# Reading nanobody swaps against PrcB C-terminal

The nanobody covers a surface of PrcB C-terminal, from Noviherbaspirillum humi, made of exposed strands, a neighbouring helix and the loops around them. Greasy leucines and valines lie there among polar and charged residues. Every structure and binding outcome here is computed, not measured.

Target sequence: MPSNSSFQASQSLSGTAPVQSLPFETLDRSSYSGVEQPLLTVVRDQNGWSDLWRVHTRLITPAPSQPSVDLARQMVIGVFAGTKPNGCHGIQVREITLDQGVMTVRYQEETPGPQSMCAQALTAPSHLITTAAFAGEVRFLKQP

Starting nanobody: EVQLVESGGGLVQAGGSLRLSCVASGITLSDYITAWYRQPPGNERDWVATISKDNTAYADSVKGRFTVSRDNAKNTLYLQMNSLEPEDTATYYCWDGLENIWGQGTLVTVSS

Predicted structure:
Amino acid sequence: MPSNSSFQASQSLSGTAPVQSLPFETLDRSSYSGVEQPLLTVVRDQNGWSDLWRVHTRLITPAPSQPSVDLARQMVIGVFAGTKPNGCHGIQVREITLDQGVMTVRYQEETPGPQSMCAQALTAPSHLITTAAFAGEVRFLKQP
Amino acid sequence: EVQLVESGGGLVQAGGSLRLSCVASGITLSDYITAWYRQPPGNERDWVATISKDNTAYADSVKGRFTVSRDNAKNTLYLQMNSLEPEDTATYYCWDGLENIWGQGTLVTVSS
């Protein structure tokens, strides 16, 4: 469930919820990324964001404007599936949680079923999101 | 001239460890679009690990056994491989996605 921030409403010793779900927002979701290899990345500074955006958009003419991100207060997370044979593949961030000082980014790759009707063109699915800046460990977990 | 040069491969018994190095010249390695791949004999090149400035990501098959790191002063990417298995046998490549440049690879052979 992307952009889901639901968690237990009450945090106490007798009813403590173990995991906090964090909000995030989509910056860009594209089937035509210039990032042609699988990539899972966290970007915390402006030079990194500009480099990623330039590679991400290198196949699009004219280059689309880079979304503004306040990297003092936010960071960018990118998930890239790499090149796929048709338009039915996808990738997206589903949930971000923080537990015991470790942030986990849960993402899903969509794969077409055998009966899917798909555009017959190479694609490179991507999902770029922004979330609150976090200096600690970030892990990526692929969901079924 | 822009080059990535891997080293540190070799023959090792299962359960052993190796550390691979990738030295970049002519470019500064990207903090965000830099990764290790491997190509098992007779197979396609598979993603192994990505390093960002303070974070890493790993293929499920290597999590807990492999650690990617970098030394910015030496412009060098490392892959520490522990608890090696015969399935880890492959040529290992470093990749810089900013310039879309691959190294020549270093062969790792894990015997049972």
């Amino acid at each position: 469930m992307p952009s889901n921030s639901s968690f237990q409403a009450s945090q106490s010793l007798s009813g403590t919820a173990p995991v906090q779900s964090l909000p995030f927002e989509t910056l860009d979701r594209s089937s035509y990324s210039g990032v042609e290899q699988p990539l899972l990345t966290v970007v915390r500074d402006q030079n990194g964001w500009s480099d990623l955006w330039r590679v991400h958009t290198r196949l699009i003419t004219p280059a689309p404007s880079q979304p503004s991100v306040d990297l003092a207060r936010q960071m960018v997370i990118g998930v890239f599936a790499g090149t796929k044979p048709n338009g039915c593949h996808g990738i997206q961030v589903r949930e971000i949680t923080l537990d015991q000082g470790v942030m986990t980014v849960r993402y899903q790759e969509e794969t077409p079923g055998p009966q899917s009707m798909c555009a017959q063109a190479l694609t490179a699915p991507s999902h770029l999101i922004t979330t609150a800046a976090f200096a600690g460990e970030v892990r990526f977990l692929k969901q079924p | 001239e822009v080059q990535l040069v891997e080293s540190g491969g070799g023959l090792v018994q299962a359960g052993g460890s190796l550390r691979l190095s990738c030295v970049a010249s002519g470019i500064t390695l990207s903090d965000y679009i830099t990764a290790w791949y491997r190509q098992p004999p007779g197979n396609e090149r598979d993603w192994v690990a990505t390093i960002s400035k303070d974070n890493t990501a790993y293929a499920d098959s290597v999590k807990g056994r492999f650690t990617v790191s970098r030394d910015n002063a030496k412009n060098t990417l490392y892959l520490q491989m522990n608890s090696l298995e015969p399935e880890d046998t492959a040529t290992y490549y470093c990749w810089d996605g900013l310039e879309n440049i691959w190294g020549q690879g270093t062969l790792v052979t894990v015997s049972s």

Numbering runs sequentially along each chain, without an antibody scheme. Each mutant is compared with the baseline, the best design so far, and every swap is in the binder.

## I33F and S52R

Binder I33 in CDR1 rests against target L39, L52 and V55, while S52 in CDR2 grazes target T41 and V42. Is I33F with S52R an upgrade?

Prediction: No, a downgrade. The mutant has no reliable pose. Both side chains grow and may crowd the interface, but their effects cannot be separated.

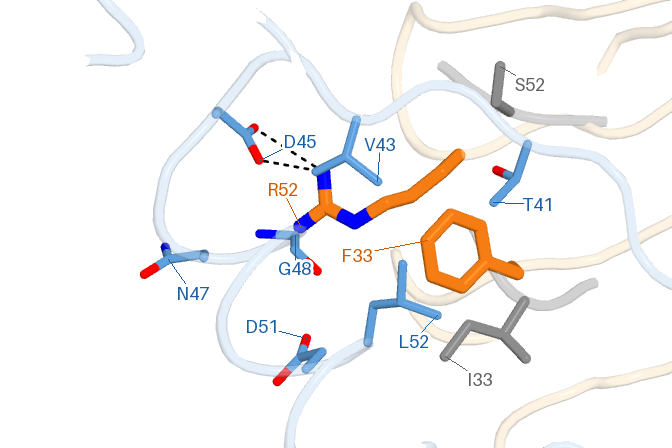
I33F and S52R near target T41, V43 and L52, with old side chains gray, new ones orange and target residues blue. In every panel, a dashed line is a polar contact in that particular model; only those that persist from model to model count as bonds in the text.

## S52P and L98Q

Binder S52 skims target T41 and V42, and L98 in CDR3 leans on target D51. How does S52P with L98Q look for binding?

Prediction: Very poor; binding deteriorates sharply. No dependable pose emerges. Proline may distort CDR2, or the polar glutamine may replace leucine badly.

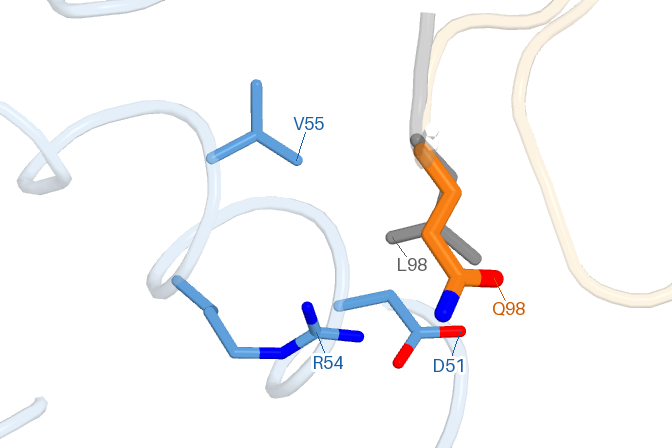
L98Q, laid onto the earlier design's pose, near target D51, R54 and V55.

## S52L and G97M

Binder S52 only brushes target T41 and V42, as G97 in CDR3 does target V55 and R58. How would S52L with G97M change the interaction?

Prediction: It would strengthen it, and this mutant becomes the baseline. The new leucine meets target V43 and G48, and the methionine meets target L52 and V55. Burying more greasy surface probably helps, though neither swap earns the credit alone.

The pose also shifts. Binder T50 gains a hydrogen bond to the target L40 backbone, N55 settles against target R44, and D60 reaches target L141. Binder Y32 loses its backbone hydrogen bond to target T41 and its contact with V42 and V43.

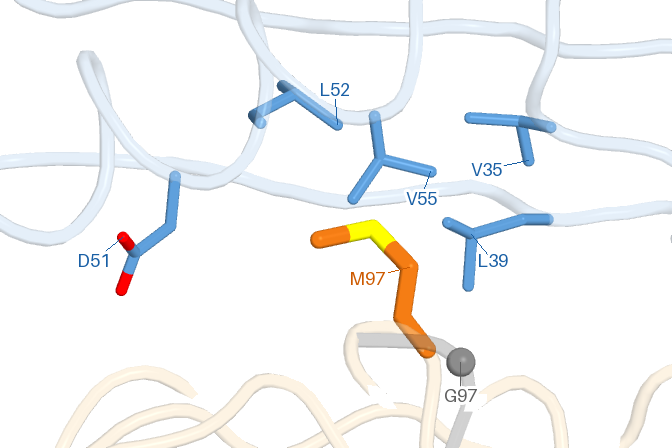
G97M near target V35, L39, L52 and V55.

## N55W

Binder N55 in CDR2 lies against target R44 and hydrogen-bonds to it. Does N55W make the binder stick better?

Prediction: No, it makes binding much worse. The model cannot place the binder with confidence. Tryptophan is probably too bulky to take over the small polar residue's role.

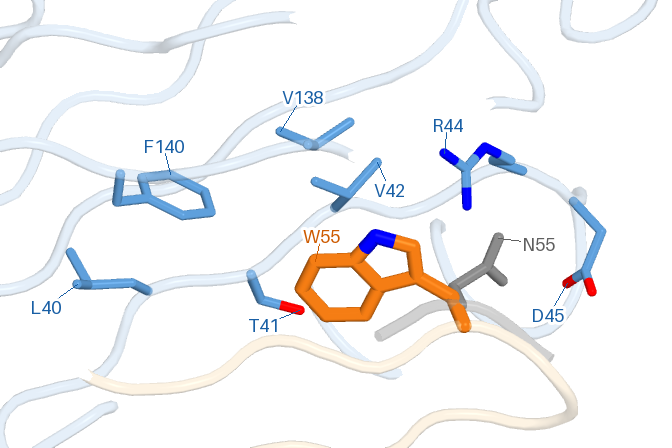
N55W near target V42, R44 and D45.

## A35H and T50V

Binder A35 in CDR1 grazes target L39. T50 in CDR2 rests on the same leucine and hydrogen-bonds to the target L40 backbone. Is A35H with T50V tolerated without loss of affinity?

Prediction: No, much affinity is lost, and the pose becomes uncertain. Valine has threonine's shape without its hydrogen-bonding hydroxyl, and histidine needs more room than alanine. Either could be responsible.

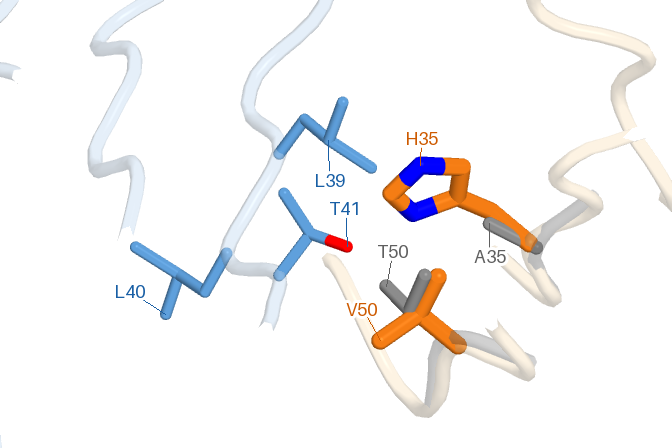
T50V and A35H, laid onto the earlier design's pose, near target L39, L40 and T41.

## T50S and A57M

Binder T50 engages target L39 and the L40 backbone, while A57 in CDR2 sits against target F140. Is T50S with A57M an upgrade?

Prediction: No, a steep downgrade, with no trustworthy pose. Serine keeps the hydroxyl but drops a methyl group that may aid the fit. Methionine could also be too long for the space beside target F140.

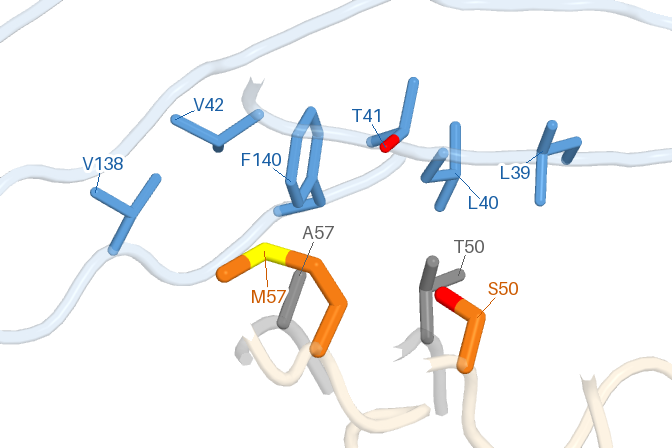
A57M and T50S near target L39, L40 and F140.

## T50E and A57G

Binder T50 bonds to the target L40 backbone beside L39, and A57 touches target F140. How does T50E with A57G look for binding?

Prediction: Very poor; binding falls steeply. No convincing arrangement is found. Glutamate may bury a charge beside the target's leucines, while glycine removes the methyl available to target F140.

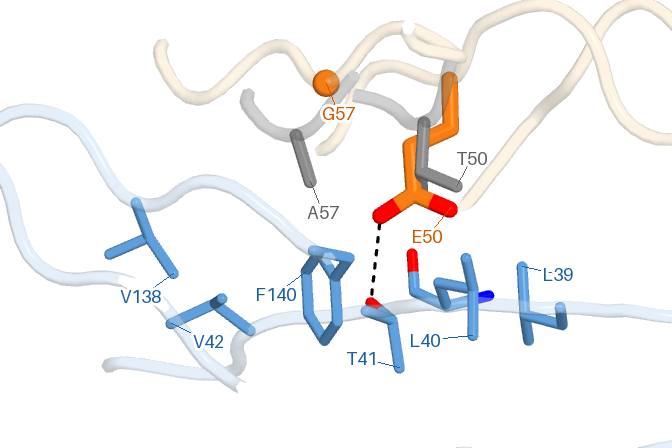
T50E and A57G near target L39, L40 and F140.

## M97Y

Binder M97 nestles against L52 and V55 of the target helix. How would M97Y change the interaction?

Prediction: It would weaken it greatly. The binder's placement becomes unreliable. A broad, rigid ring with a polar tip probably fits this patch less well than an aliphatic chain.

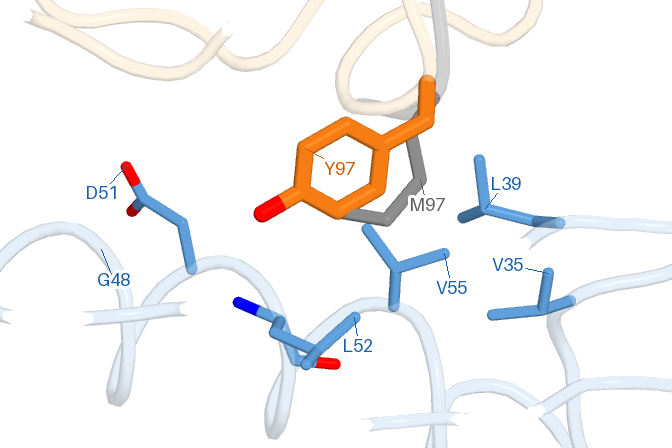
M97Y near target L39, L52 and V55.

## D31W

Binder D31 in CDR1 makes only glancing contact with target D51. Does D31W improve the binder's grip?

Prediction: No, it makes binding far worse, leaving no credible pose. So slight an original contact does not explain the loss, and removing an acid near another acid might have seemed helpful.

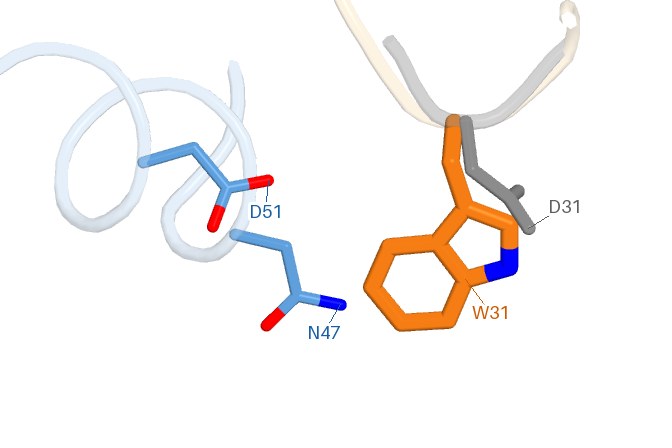
D31W, laid onto the earlier design's pose, near target N47 and D51.

## N55T

Binder N55 touches target R44 and shares a hydrogen bond with it. Is N55T tolerated without loss of affinity?

Prediction: Yes, and affinity even improves, making this the baseline. Threonine keeps both interactions with target R44 and adds contact with target V42. Unlike tryptophan, it is compact, and its hydroxyl and methyl seem to suit an arginine and a valine side by side.

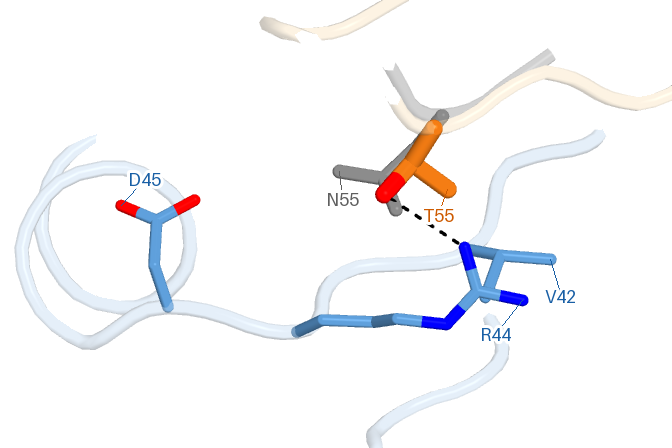
N55T near target V42, R44 and D45.

## L52I and L98P

Binder L52 presses on target V43, and L98 now only skims target R54 and V55. Is L52I with L98P an upgrade?

Prediction: No, a severe downgrade. The pose is left unresolved. Isoleucine branches closer to the backbone and may fit differently, or proline may bend CDR3 out of shape.

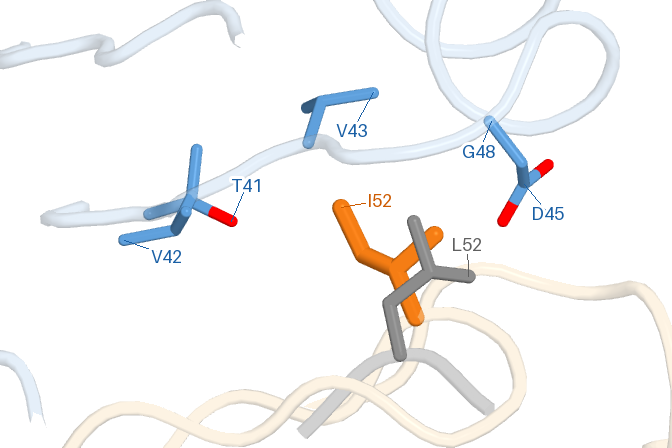
L52I near target T41, V43 and G48.

## T50S and T55Y

Binder T50 bonds to the target L40 backbone and now touches target T41. Binder T55 contacts target V42 and R44, hydrogen-bonding to the latter. How does T50S with T55Y look for binding?

Prediction: Very poor; binding deteriorates markedly. Serine keeps the backbone bond but loses target T41. Tyrosine still lies against target R44, but without the hydrogen bond or the V42 contact. This echoes N55W and suggests that rings suit position 55 poorly, though the serine may share the blame.

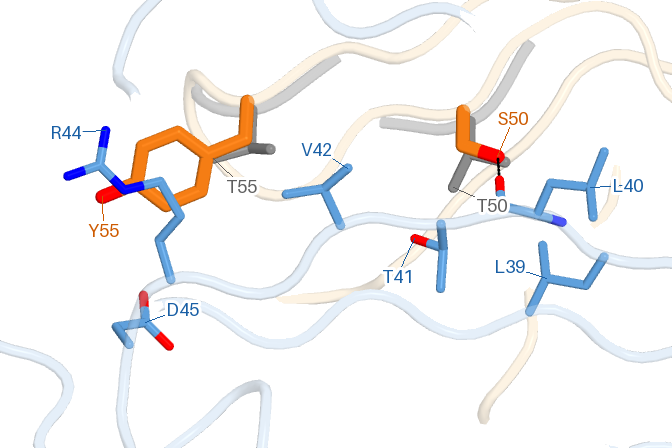
T55Y and T50S near target L40, T41, V42 and R44.

## Y32S and M97L

Binder Y32 in CDR1 now just brushes target D51, while M97 sits on target L52 and V55. How would Y32S with M97L change the interaction?

Prediction: It would strengthen it, and both swaps enter the baseline. Serine makes no lasting contact. Leucine keeps target L52 and V55 and also reaches target V35. Its branched shape may fill the patch better, although removing the tyrosine could also contribute.

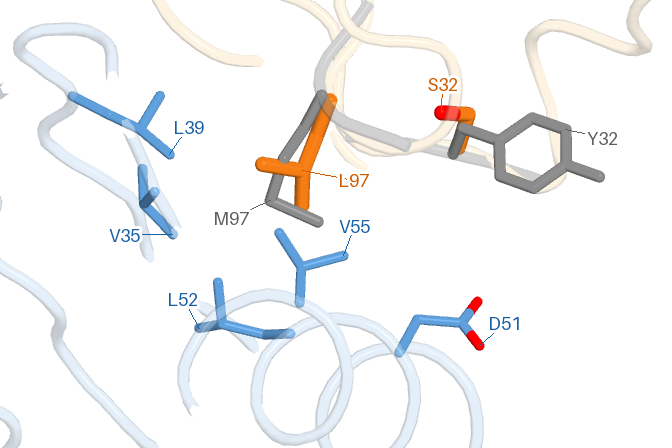
M97L and Y32S near target V35, D51, L52 and V55.

## I33F

Binder I33 now rests on target L52. Does I33F alone make the binder stick better?

Prediction: No, it makes binding worse. Phenylalanine touches target L39 and T41 as well as L52, and binder L52 regains target G48. However, binder T50 loses target T41. The ring may displace a well-fitted neighbour, so touching more of the target need not help.

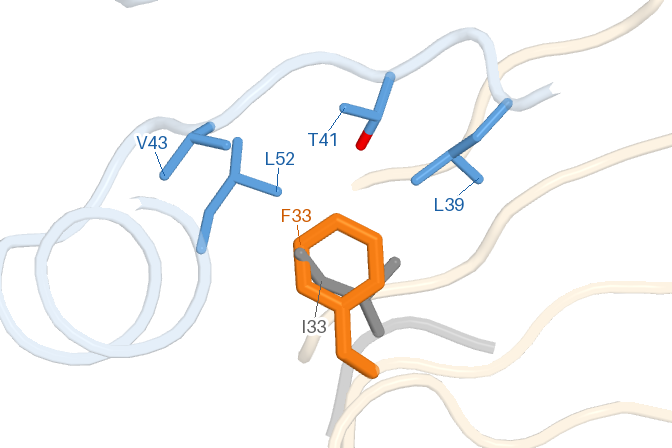
I33F near target L39, T41, V43 and L52.

## I33F and W95N

Binder I33 contacts target L52, and W95 in CDR3 lies across target Q37 and L39. Is I33F with W95N tolerated without loss of affinity?

Prediction: No, affinity drops heavily. Phenylalanine meets target L39, L52 and V55, but asparagine finds no steady partner. Binder T50, K53 and L97 lose contact with target T41, D45 and L52, respectively. Since I33F alone costs less, the broad tryptophan probably provides important support.

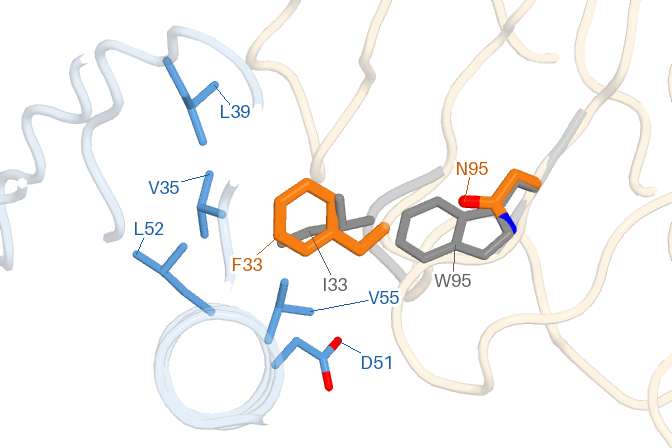
I33F and W95N, with the old binder laid onto the new pose, near target L39, L52 and V55.

## S30G and I33F

Binder S30 in CDR1 has no persistent target contact, and I33 touches target L52. Is S30G with I33F an upgrade?

Prediction: No, a downgrade. Glycine likewise finds no partner. Phenylalanine spreads over target L39, T41, V43 and L52, and binder T50 again loses target T41. The resemblance to I33F alone points to the ring as the likely cause.

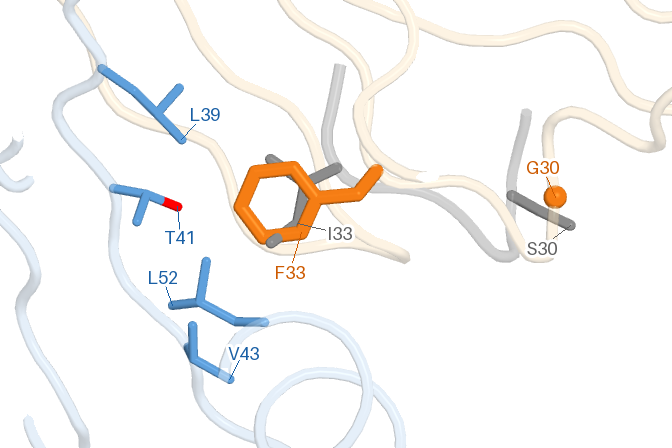
I33F and S30G near target L39, T41, V43 and L52.

## What this target wants from a binder

The best design carries Y32S, S52L, N55T and G97L, and is predicted to bind far better than the start, with a confidently modelled interface.

Final nanobody: EVQLVESGGGLVQAGGSLRLSCVASGITLSDSITAWYRQPPGNERDWVATILKDTTAYADSVKGRFTVSRDNAKNTLYLQMNSLEPEDTATYYCWDLLENIWGQGTLVTVSS

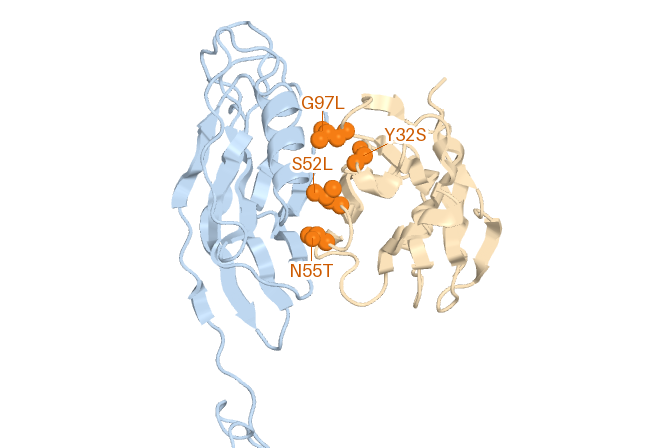
The final complex, target pale blue and binder pale orange, with side chains that differ from the start as orange spheres.

The predictions favor medium-sized aliphatic side chains on the target's greasy patches: binder L97 on target V35, L52 and V55, binder L52 on target V43, and binder I33 on target L52. They also favor compact polar residues along the target strand, with binder T55 bonding to target R44 beside V42, and T50 to the target L40 backbone. The evidence for binder L52 and T50 comes only from paired swaps.

The binder's existing aromatics appear worth keeping, especially W95 over target Q37 and L39. Binder Y37, W47 and W102 cover target P38, L40 and Q37, and the backbones of binder Y58 and D60 hydrogen-bond to the target strand around F140, though these positions go untested.

The predictions disfavor new aromatic rings at binder positions 31, 33, 55 and 97. Less certainly, they argue against proline at 52 or 98 and against replacing T50 or the small A57.